The target was the phage gp6-like head-tail connector protein from unclassified Gilliamella.

Target sequence: MIVDLEIMKQHLSIDNDLTIHDKLIKSYIQAAHKHIENELNSKIVTSSEQISECGSKKVIYFDESLRQAVYLIVTHWFENRGIISVGNNVNKLPMAVDVLLFPYREHFIG

Starting binder sequence: SPPPNSPESRRRARKQFRRLVRVIEKALREGIIEELMEEVEREYRKLKRMAKGMPILLELAKHLVKGLKRVWEHRKAAQ

Predicted complex (target, then binder):
Amino acid sequence: MIVDLEIMKQHLSIDNDLTIHDKLIKSYIQAAHKHIENELNSKIVTSSEQISECGSKKVIYFDESLRQAVYLIVTHWFENRGIISVGNNVNKLPMAVDVLLFPYREHFIG
Amino acid sequence: SPPPNSPESRRRARKQFRRLVRVIEKALREGIIEELMEEVEREYRKLKRMAKGMPILLELAKHLVKGLKRVWEHRKAAQ
């Protein structure tokens, strides 16, 4: 996983000894990783050795800004995991995620 | 005020973080980043005081504010 479970639990203010959410949090970290890759149409790597596994997709290196995006996404899903809201999709990610992904998108300047 | 890094202190800091996010999202949604930047900065300063024991949360907040400024600069250049 591109983010350590213990660090994510610290961010969520969950004691490391409390393990009842571990499976869920791990699944959120993996889903956030895939979500970012889909949003950027890119493969995230942590070293140059992984590039050969990426096929024809654009490759981006995992860095601190992408780490912050994972934190924001996982925190959103975790905090809303039990909330049902009529007329709203509580699993919809905050627009603030776009702020963190902005440097990785192609842009045209007029 | 609650002790640093207590459960109460962390809950208050997370509430303040969500407040900051809401202002950022309003700025994005309504296209009024320049008009709301002072409020964003004010909410960020409040968070810095409240979250001294939460460096991961502060780093996330810092990246959000910096990223908002980048979006604003890009939108100005595209006009």

All structures and outcomes described here were computed, and none was measured.

## Mutant 1: position 74

Given the edit of histidine 74 to lysine, the mutant was expected to bind less well than the starting design, which remained the incumbent. In binder helix 3, His74 had rested against target Phe102, His107 and Ile109. Lysine kept Phe102 and reached Glu106 but lost the others, suggesting that a flexible, charged chain suited this partly aromatic patch less well than a ring.

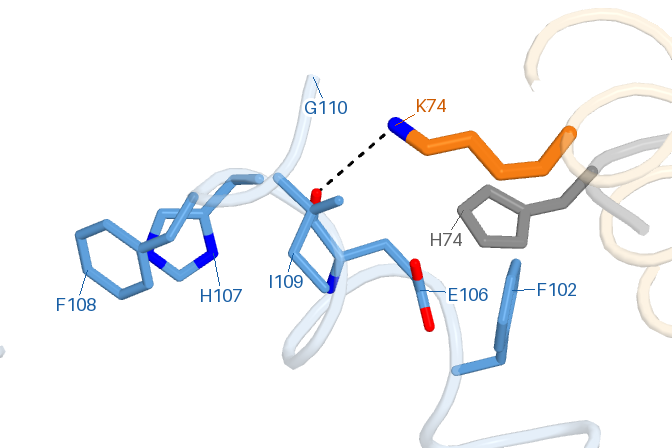
Histidine 74 to lysine near target Phe102, Glu106, His107 and Ile109, with the old side chain gray, the new one orange and target residues blue. In every panel, a dashed line is a polar contact in that particular model; the text follows the consensus of the predictions, so the two can differ.

## Mutant 2: position 56

The predicted outcome of changing isoleucine 56 to leucine was improved binding, and the edit was carried forward. This helix 3 residue kept target His11 and exchanged Tyr71 for Gln10, while binder Leu60 also reached His11. Since both side chains are hydrophobic and equal in size, the benefit probably came from shape.

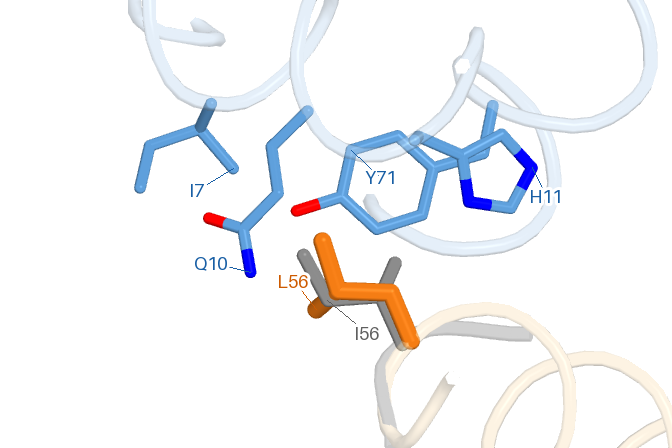
Isoleucine 56 to leucine, with target Ile7, Gln10, His11 and Tyr71.

## Mutant 3: positions 64 and 78

For the mutant combining leucine 64 to phenylalanine and alanine 78 to leucine, predicted binding fell far below the incumbent's. In helix 3, Leu64 had nestled against target Ala96 and Leu100, whereas Ala78 had no regular partner. The mutant could not be placed reliably on the target. An aromatic ring may have crowded position 64, but neither edit was tested alone.

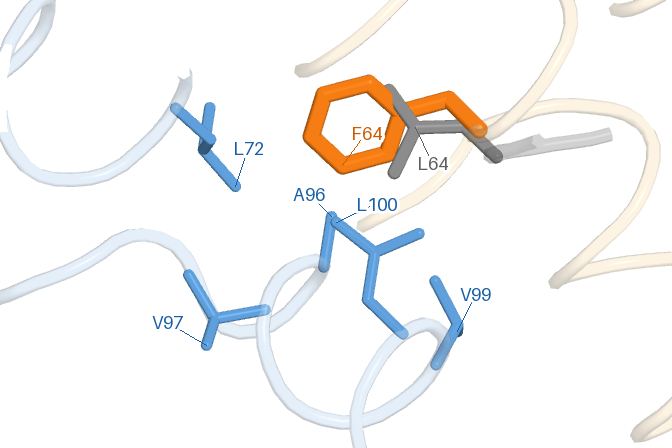
Leucine 64 to phenylalanine, with target Leu72, Ala96, Val99 and Leu100.

## Mutant 4: position 34

Given glutamate 34 to aspartate, the mutant was expected to bind about as well as the incumbent, which was retained. Neither acid at this helix 2 position made lasting contact with the target, consistent with a neutral result.

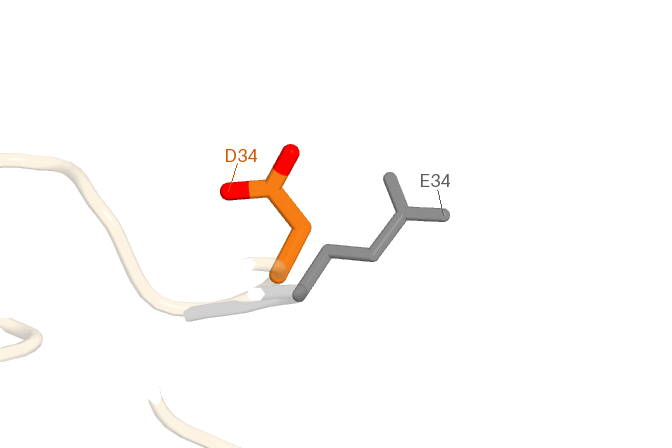
Glutamate 34 to aspartate, with no target residue near enough to show.

## Mutant 5: position 17

The computed outcome of phenylalanine 17 to glutamine was a large loss of binding. In helix 1, Phe17 had leaned on target Leu72, but glutamine found no consistent partner. Binder Arg14 also lost its hydrogen bond to the backbone of target His11. A polar amide was probably a poor substitute for a ring covering a hydrophobic side chain.

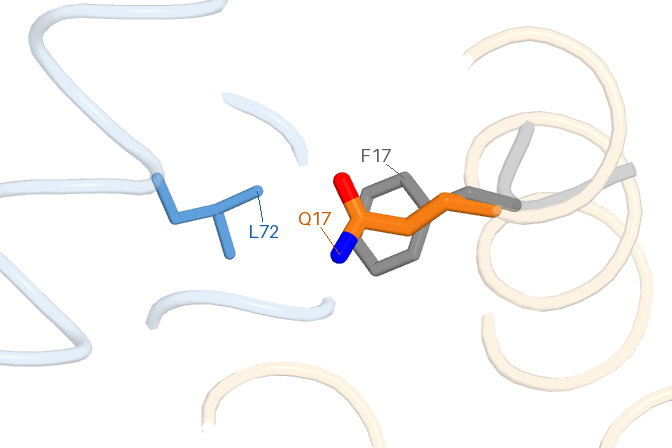
Phenylalanine 17 to glutamine, with target Leu72.

## Mutant 6: positions 50 and 59

With methionine 50 to alanine and glutamate 59 to asparagine, predicted binding strengthened, and this mutant became the incumbent. Position 50, in helix 2, had no stable target contact before or after. In helix 3, Glu59 had only grazed target Gln68, whereas Asn59 formed a hydrogen bond to target Glu64. A neutral donor plausibly suited that acidic neighbour better than another acid, although the two edits were not separated.

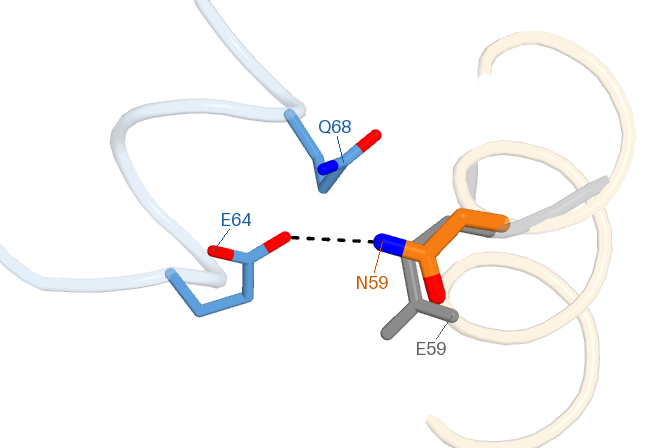
Glutamate 59 to asparagine, with target Glu64 and Gln68.

## Mutant 7: positions 10, 71 and 74

Given arginine 10 to serine, valine 71 to glutamine and histidine 74 to isoleucine, binding was expected to fall far short of the incumbent's. Ser10 in helix 1 gained a hydrogen bond to target Ser13, which arginine had only brushed. In helix 3, Gln71 kept target Phe102 and added Val99, while Ile74 kept Phe102 but lost His107. Placing an amide against nonpolar residues or removing the histidine ring may have been costly, but neither effect was isolated.

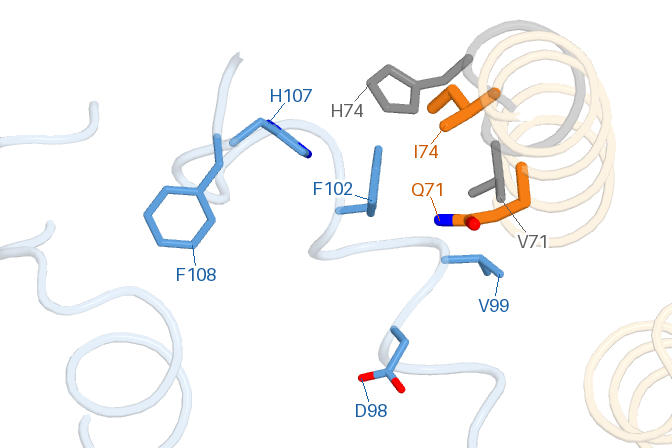
Histidine 74 to isoleucine and valine 71 to glutamine, with target Val99, Phe102 and His107.

## Mutant 8: position 60

The modelled outcome of leucine 60 to asparagine was weaker binding. In helix 3, Leu60 had lain against target His11, Gln68 and Leu72, with its backbone hydrogen-bonded to Gln68. Asparagine kept His11 and added hydrogen bonds to Gln68 but no longer reached Leu72. These bonds, and a new salt bridge between binder Arg14 and target Glu79, apparently did not repay the lost hydrophobic contact.

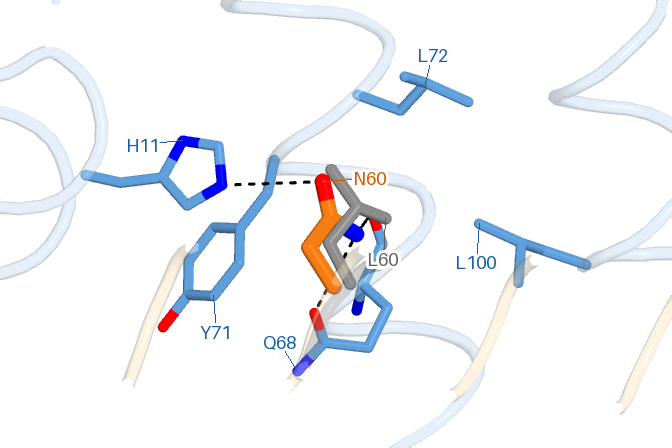
Leucine 60 to asparagine, with target His11, Gln68 and Leu72.

## Mutant 9: positions 60 and 63

For the mutant pairing leucine 60 to asparagine with histidine 63 to phenylalanine, predicted binding stayed near that of the incumbent, which was kept. Asn60 behaved as before. One helical turn along, Phe63 retained histidine's contacts with target Ser65 and Gln68 and added Glu64, which lost its hydrogen bond to binder Asn59. Comparison with mutant 8 suggested that the larger ring offset the cost of Asn60.

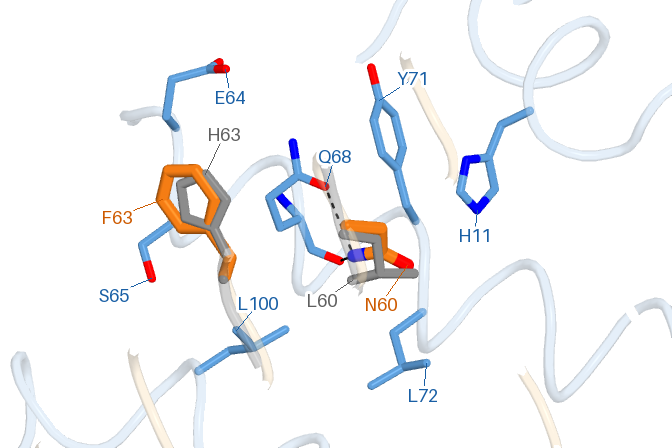
Leucine 60 to asparagine and histidine 63 to phenylalanine, with target His11, Glu64, Ser65, Gln68 and Leu72.

## Mutant 10: positions 60 and 72

Given leucine 60 to asparagine and tryptophan 72 to glutamate, the mutant was expected to bind less well than the incumbent. Binder position 72, in helix 3, had no persistent target contact with either side chain. Asn60 again traded target Leu72 for hydrogen bonds to Gln68, and binder His74 lost target His107. The resemblance to mutant 8 suggested that Asn60 could account for the decline.

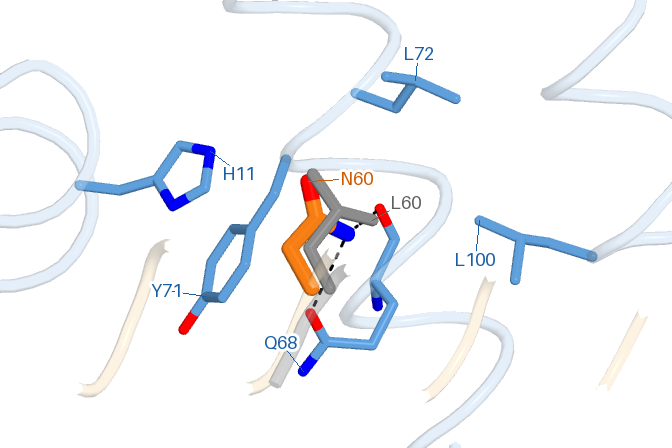
Leucine 60 to asparagine, with target His11, Gln68, Tyr71 and Leu72.

## Mutant 11: position 63

The predicted outcome of histidine 63 to phenylalanine alone was essentially no change in binding, and the edit was not kept. The ring again added target Glu64 to its contacts with Ser65 and Gln68, while binder Asn59 lost its hydrogen bond to Glu64. These effects may have cancelled, though the contacts did not explain why Phe63 helped only alongside Asn60.

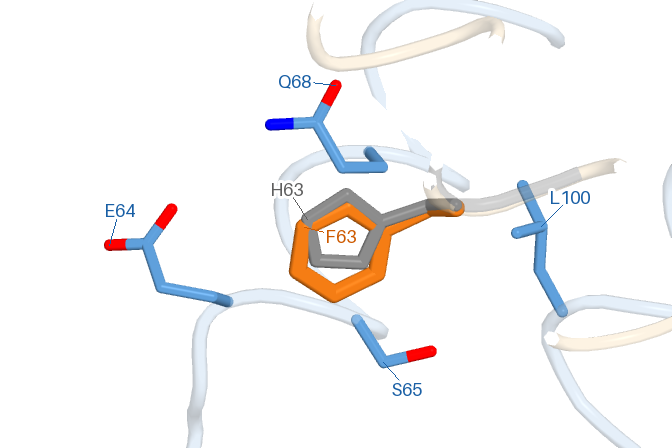
Histidine 63 to phenylalanine, with target Glu64, Ser65 and Gln68.

## Mutant 12: positions 14, 29 and 64

With arginine 14 to tyrosine, arginine 29 to phenylalanine and leucine 64 to isoleucine, predicted binding dropped sharply. In helix 1, Arg14 had touched target Leu12 and hydrogen-bonded to Ser13 and the His11 backbone, whereas tyrosine only skimmed His11 and Glu79. Binder Phe29 preserved contact with target Met95, and Ile64 kept target Leu100 but lost Ala96. The missing arginine bonds were a plausible cause, although not an isolated one.

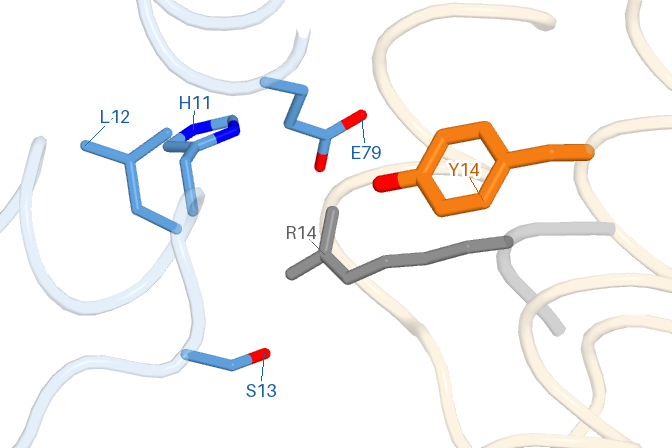
Arginine 14 to tyrosine, with target His11, Leu12, Ser13 and Glu79.

## Mutant 13: positions 60 and 63

Given leucine 60 to valine and histidine 63 to lysine, the mutant was expected to bind far less well than the incumbent. The original helix 3 pair had together covered target His11, Ser65, Gln68 and Leu72. Shortening one side chain and replacing the other's ring with a charged chain may have undone that fit, but no dependable binding arrangement emerged to show it.

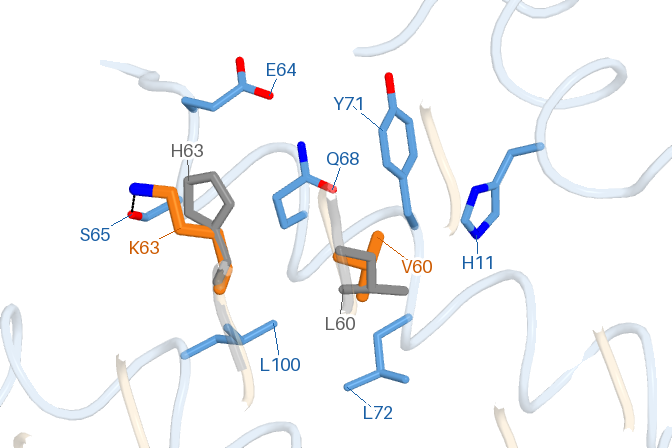
Leucine 60 to valine and histidine 63 to lysine, with target His11, Ser65, Gln68 and Leu72.

## Mutant 14: positions 25, 63 and 70

The computed outcome of glutamate 25 to arginine, histidine 63 to tyrosine and arginine 70 to glutamate was weaker binding. In helix 1, Glu25 had touched target Pro94 and Met95 and hydrogen-bonded to the backbone of Met95 and Ala96. Arginine lay against Met95 and Val99 without those bonds. In helix 3, Tyr63 exchanged target Ser65 for Glu64, and position 70, previously marginal, reached target Ile109. The binder shifted, bringing its Phe17 and Val21 onto target Ala96 and detaching its Arg14 from target residues 11 to 13. No single edit could be blamed.

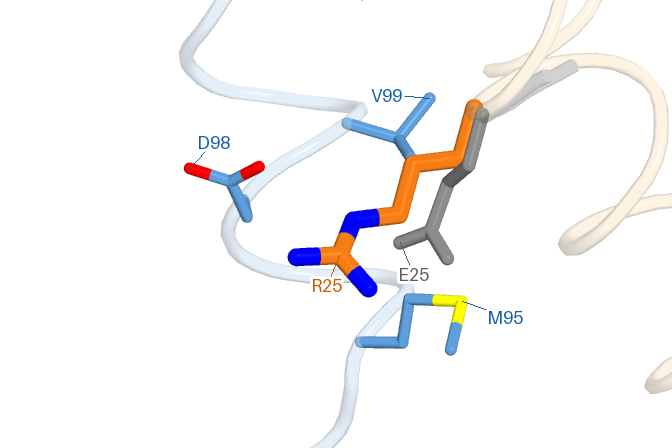
Glutamate 25 to arginine near target Met95, Asp98 and Val99, with the old binder superimposed on the new pose.

## Mutant 15: positions 18 and 70

For the mutant combining arginine 18 to lysine and arginine 70 to alanine, predicted binding weakened greatly. Lys18 in helix 1 preserved a salt bridge with target Glu79, and position 70 made only glancing contact with target Phe102 before and after. Binder Arg14 lost target Leu12, but these modest changes did not explain so large a decline.

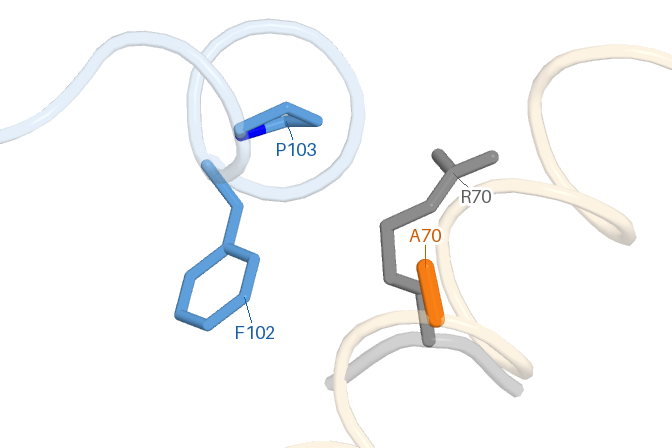
Arginine 70 to alanine, with target Phe102 and Pro103.

## Mutant 16: positions 25, 64 and 71

Given glutamate 25 to leucine, leucine 64 to methionine and valine 71 to methionine, binding was expected to fall short of the incumbent's. Leu25 met target Met95 and Val99 but could not form glutamate's hydrogen bonds. Met64 added target Val99, and Met71 added target Pro103 and Phe108. The binder shifted, and its Arg14 again left target residues 11 to 13. Here, broader hydrophobic contact apparently did not compensate for the lost polar bonds.

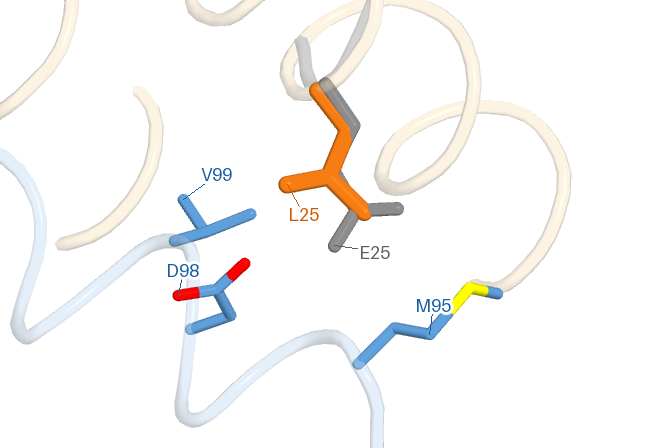
Glutamate 25 to leucine near target Met95, Asp98 and Val99, with the old binder superimposed on the new pose.

## Mutant 17: position 14

The predicted outcome of arginine 14 to glutamine was a large loss of binding. The shorter, neutral side chain gave up the contact with target Leu12 and the hydrogen bonds to Ser13 and the His11 backbone, and scarcely reached Glu79. This single edit suggested that arginine's length and hydrogen-bond donors anchored the incumbent's pose.

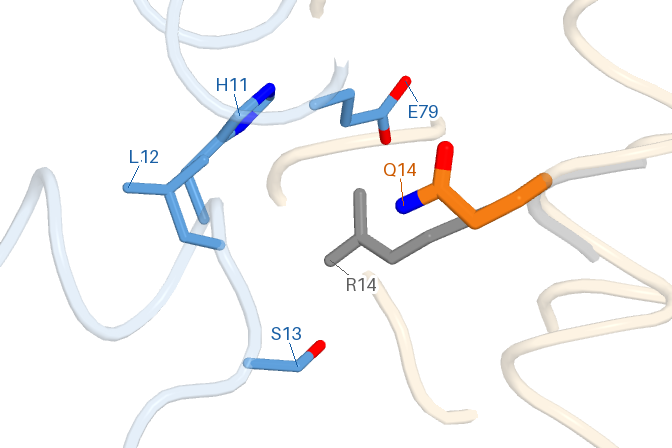
Arginine 14 to glutamine, with target His11, Leu12, Ser13 and Glu79.

## Mutant 18: positions 25, 60 and 64

With glutamate 25 to methionine, leucine 60 to arginine and leucine 64 to valine, predicted binding grew stronger, and this mutant became the incumbent. Met25 replaced glutamate's bonds to the target backbone with contacts along Met95, Asp98 and Val99. Arg60 retained only target Leu72, and Val64 kept target Leu100 while exchanging Ala96 for Val99. The binder shifted, setting its Phe17 against target Ala96 and its Val21 against Met95 and Ala96, while its Arg14 left target residues 11 to 13. Mutants 14 and 16 had made similar exchanges and fared worse, so the gain probably reflected how these particular side chains fitted together.

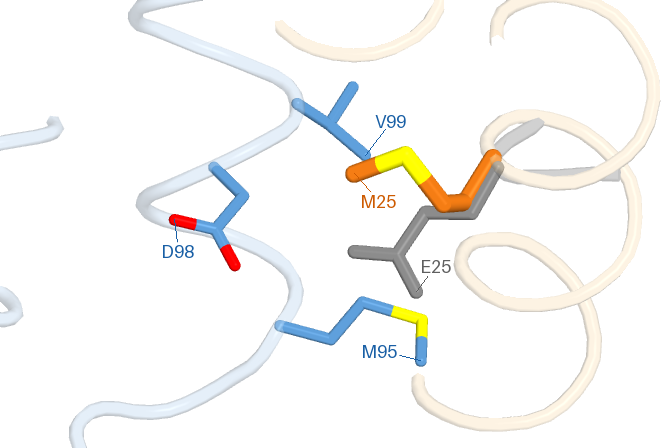
Glutamate 25 to methionine near target Met95, Asp98 and Val99, with the old binder superimposed on the new pose.

## Final design and target preferences

Mutant 18 was the best design overall, with a confidently modelled interface and far better predicted binding than the starting design. It carried Met25, Ala50, Leu56, Asn59, Arg60 and Val64 in place of the original residues.

Final binder sequence: SPPPNSPESRRRARKQFRRLVRVIMKALREGIIEELMEEVEREYRKLKRAAKGMPLLLNRAKHVVKGLKRVWEHRKAAQ

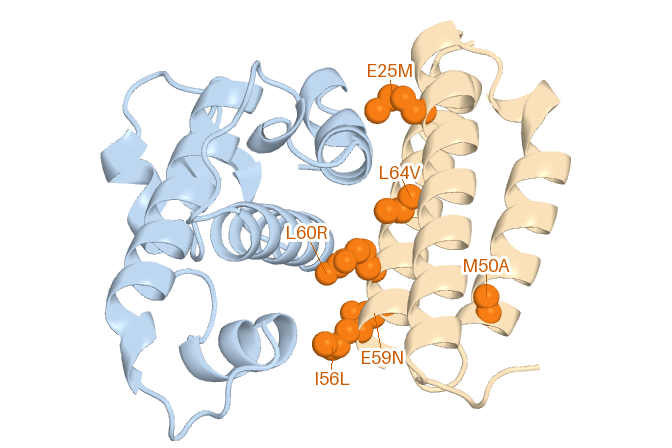
The whole final complex, with the target pale blue, the binder pale orange and side chains that differ from the start as orange spheres.

The predictions favored nonpolar cover for the target's helical stretch from Met95 to Pro103, supplied by binder Phe17, Val21, Ile24, Met25 and Leu28 in helix 1 and Val64 and Val71 in helix 3. They also favored leucine at binder position 56 against target His11, a side chain at 60 long enough to reach target Leu72, and a ring at 63 beside target Ser65 and Gln68, where histidine could also form a hydrogen bond. A neutral amide at 59 was favored, though only as part of a pair of edits.

In the earlier pose, the predictions argued against glutamine at binder position 14 or 17, lysine at 74, and asparagine at 60 unless Phe63 accompanied it. Some of these preferences may have depended on that pose, since Arg14, Asn59 and His74 were not among the binder's final contacts. Overall, the predictions favored a well-matched hydrophobic surface over simply adding hydrogen bonds or nonpolar bulk.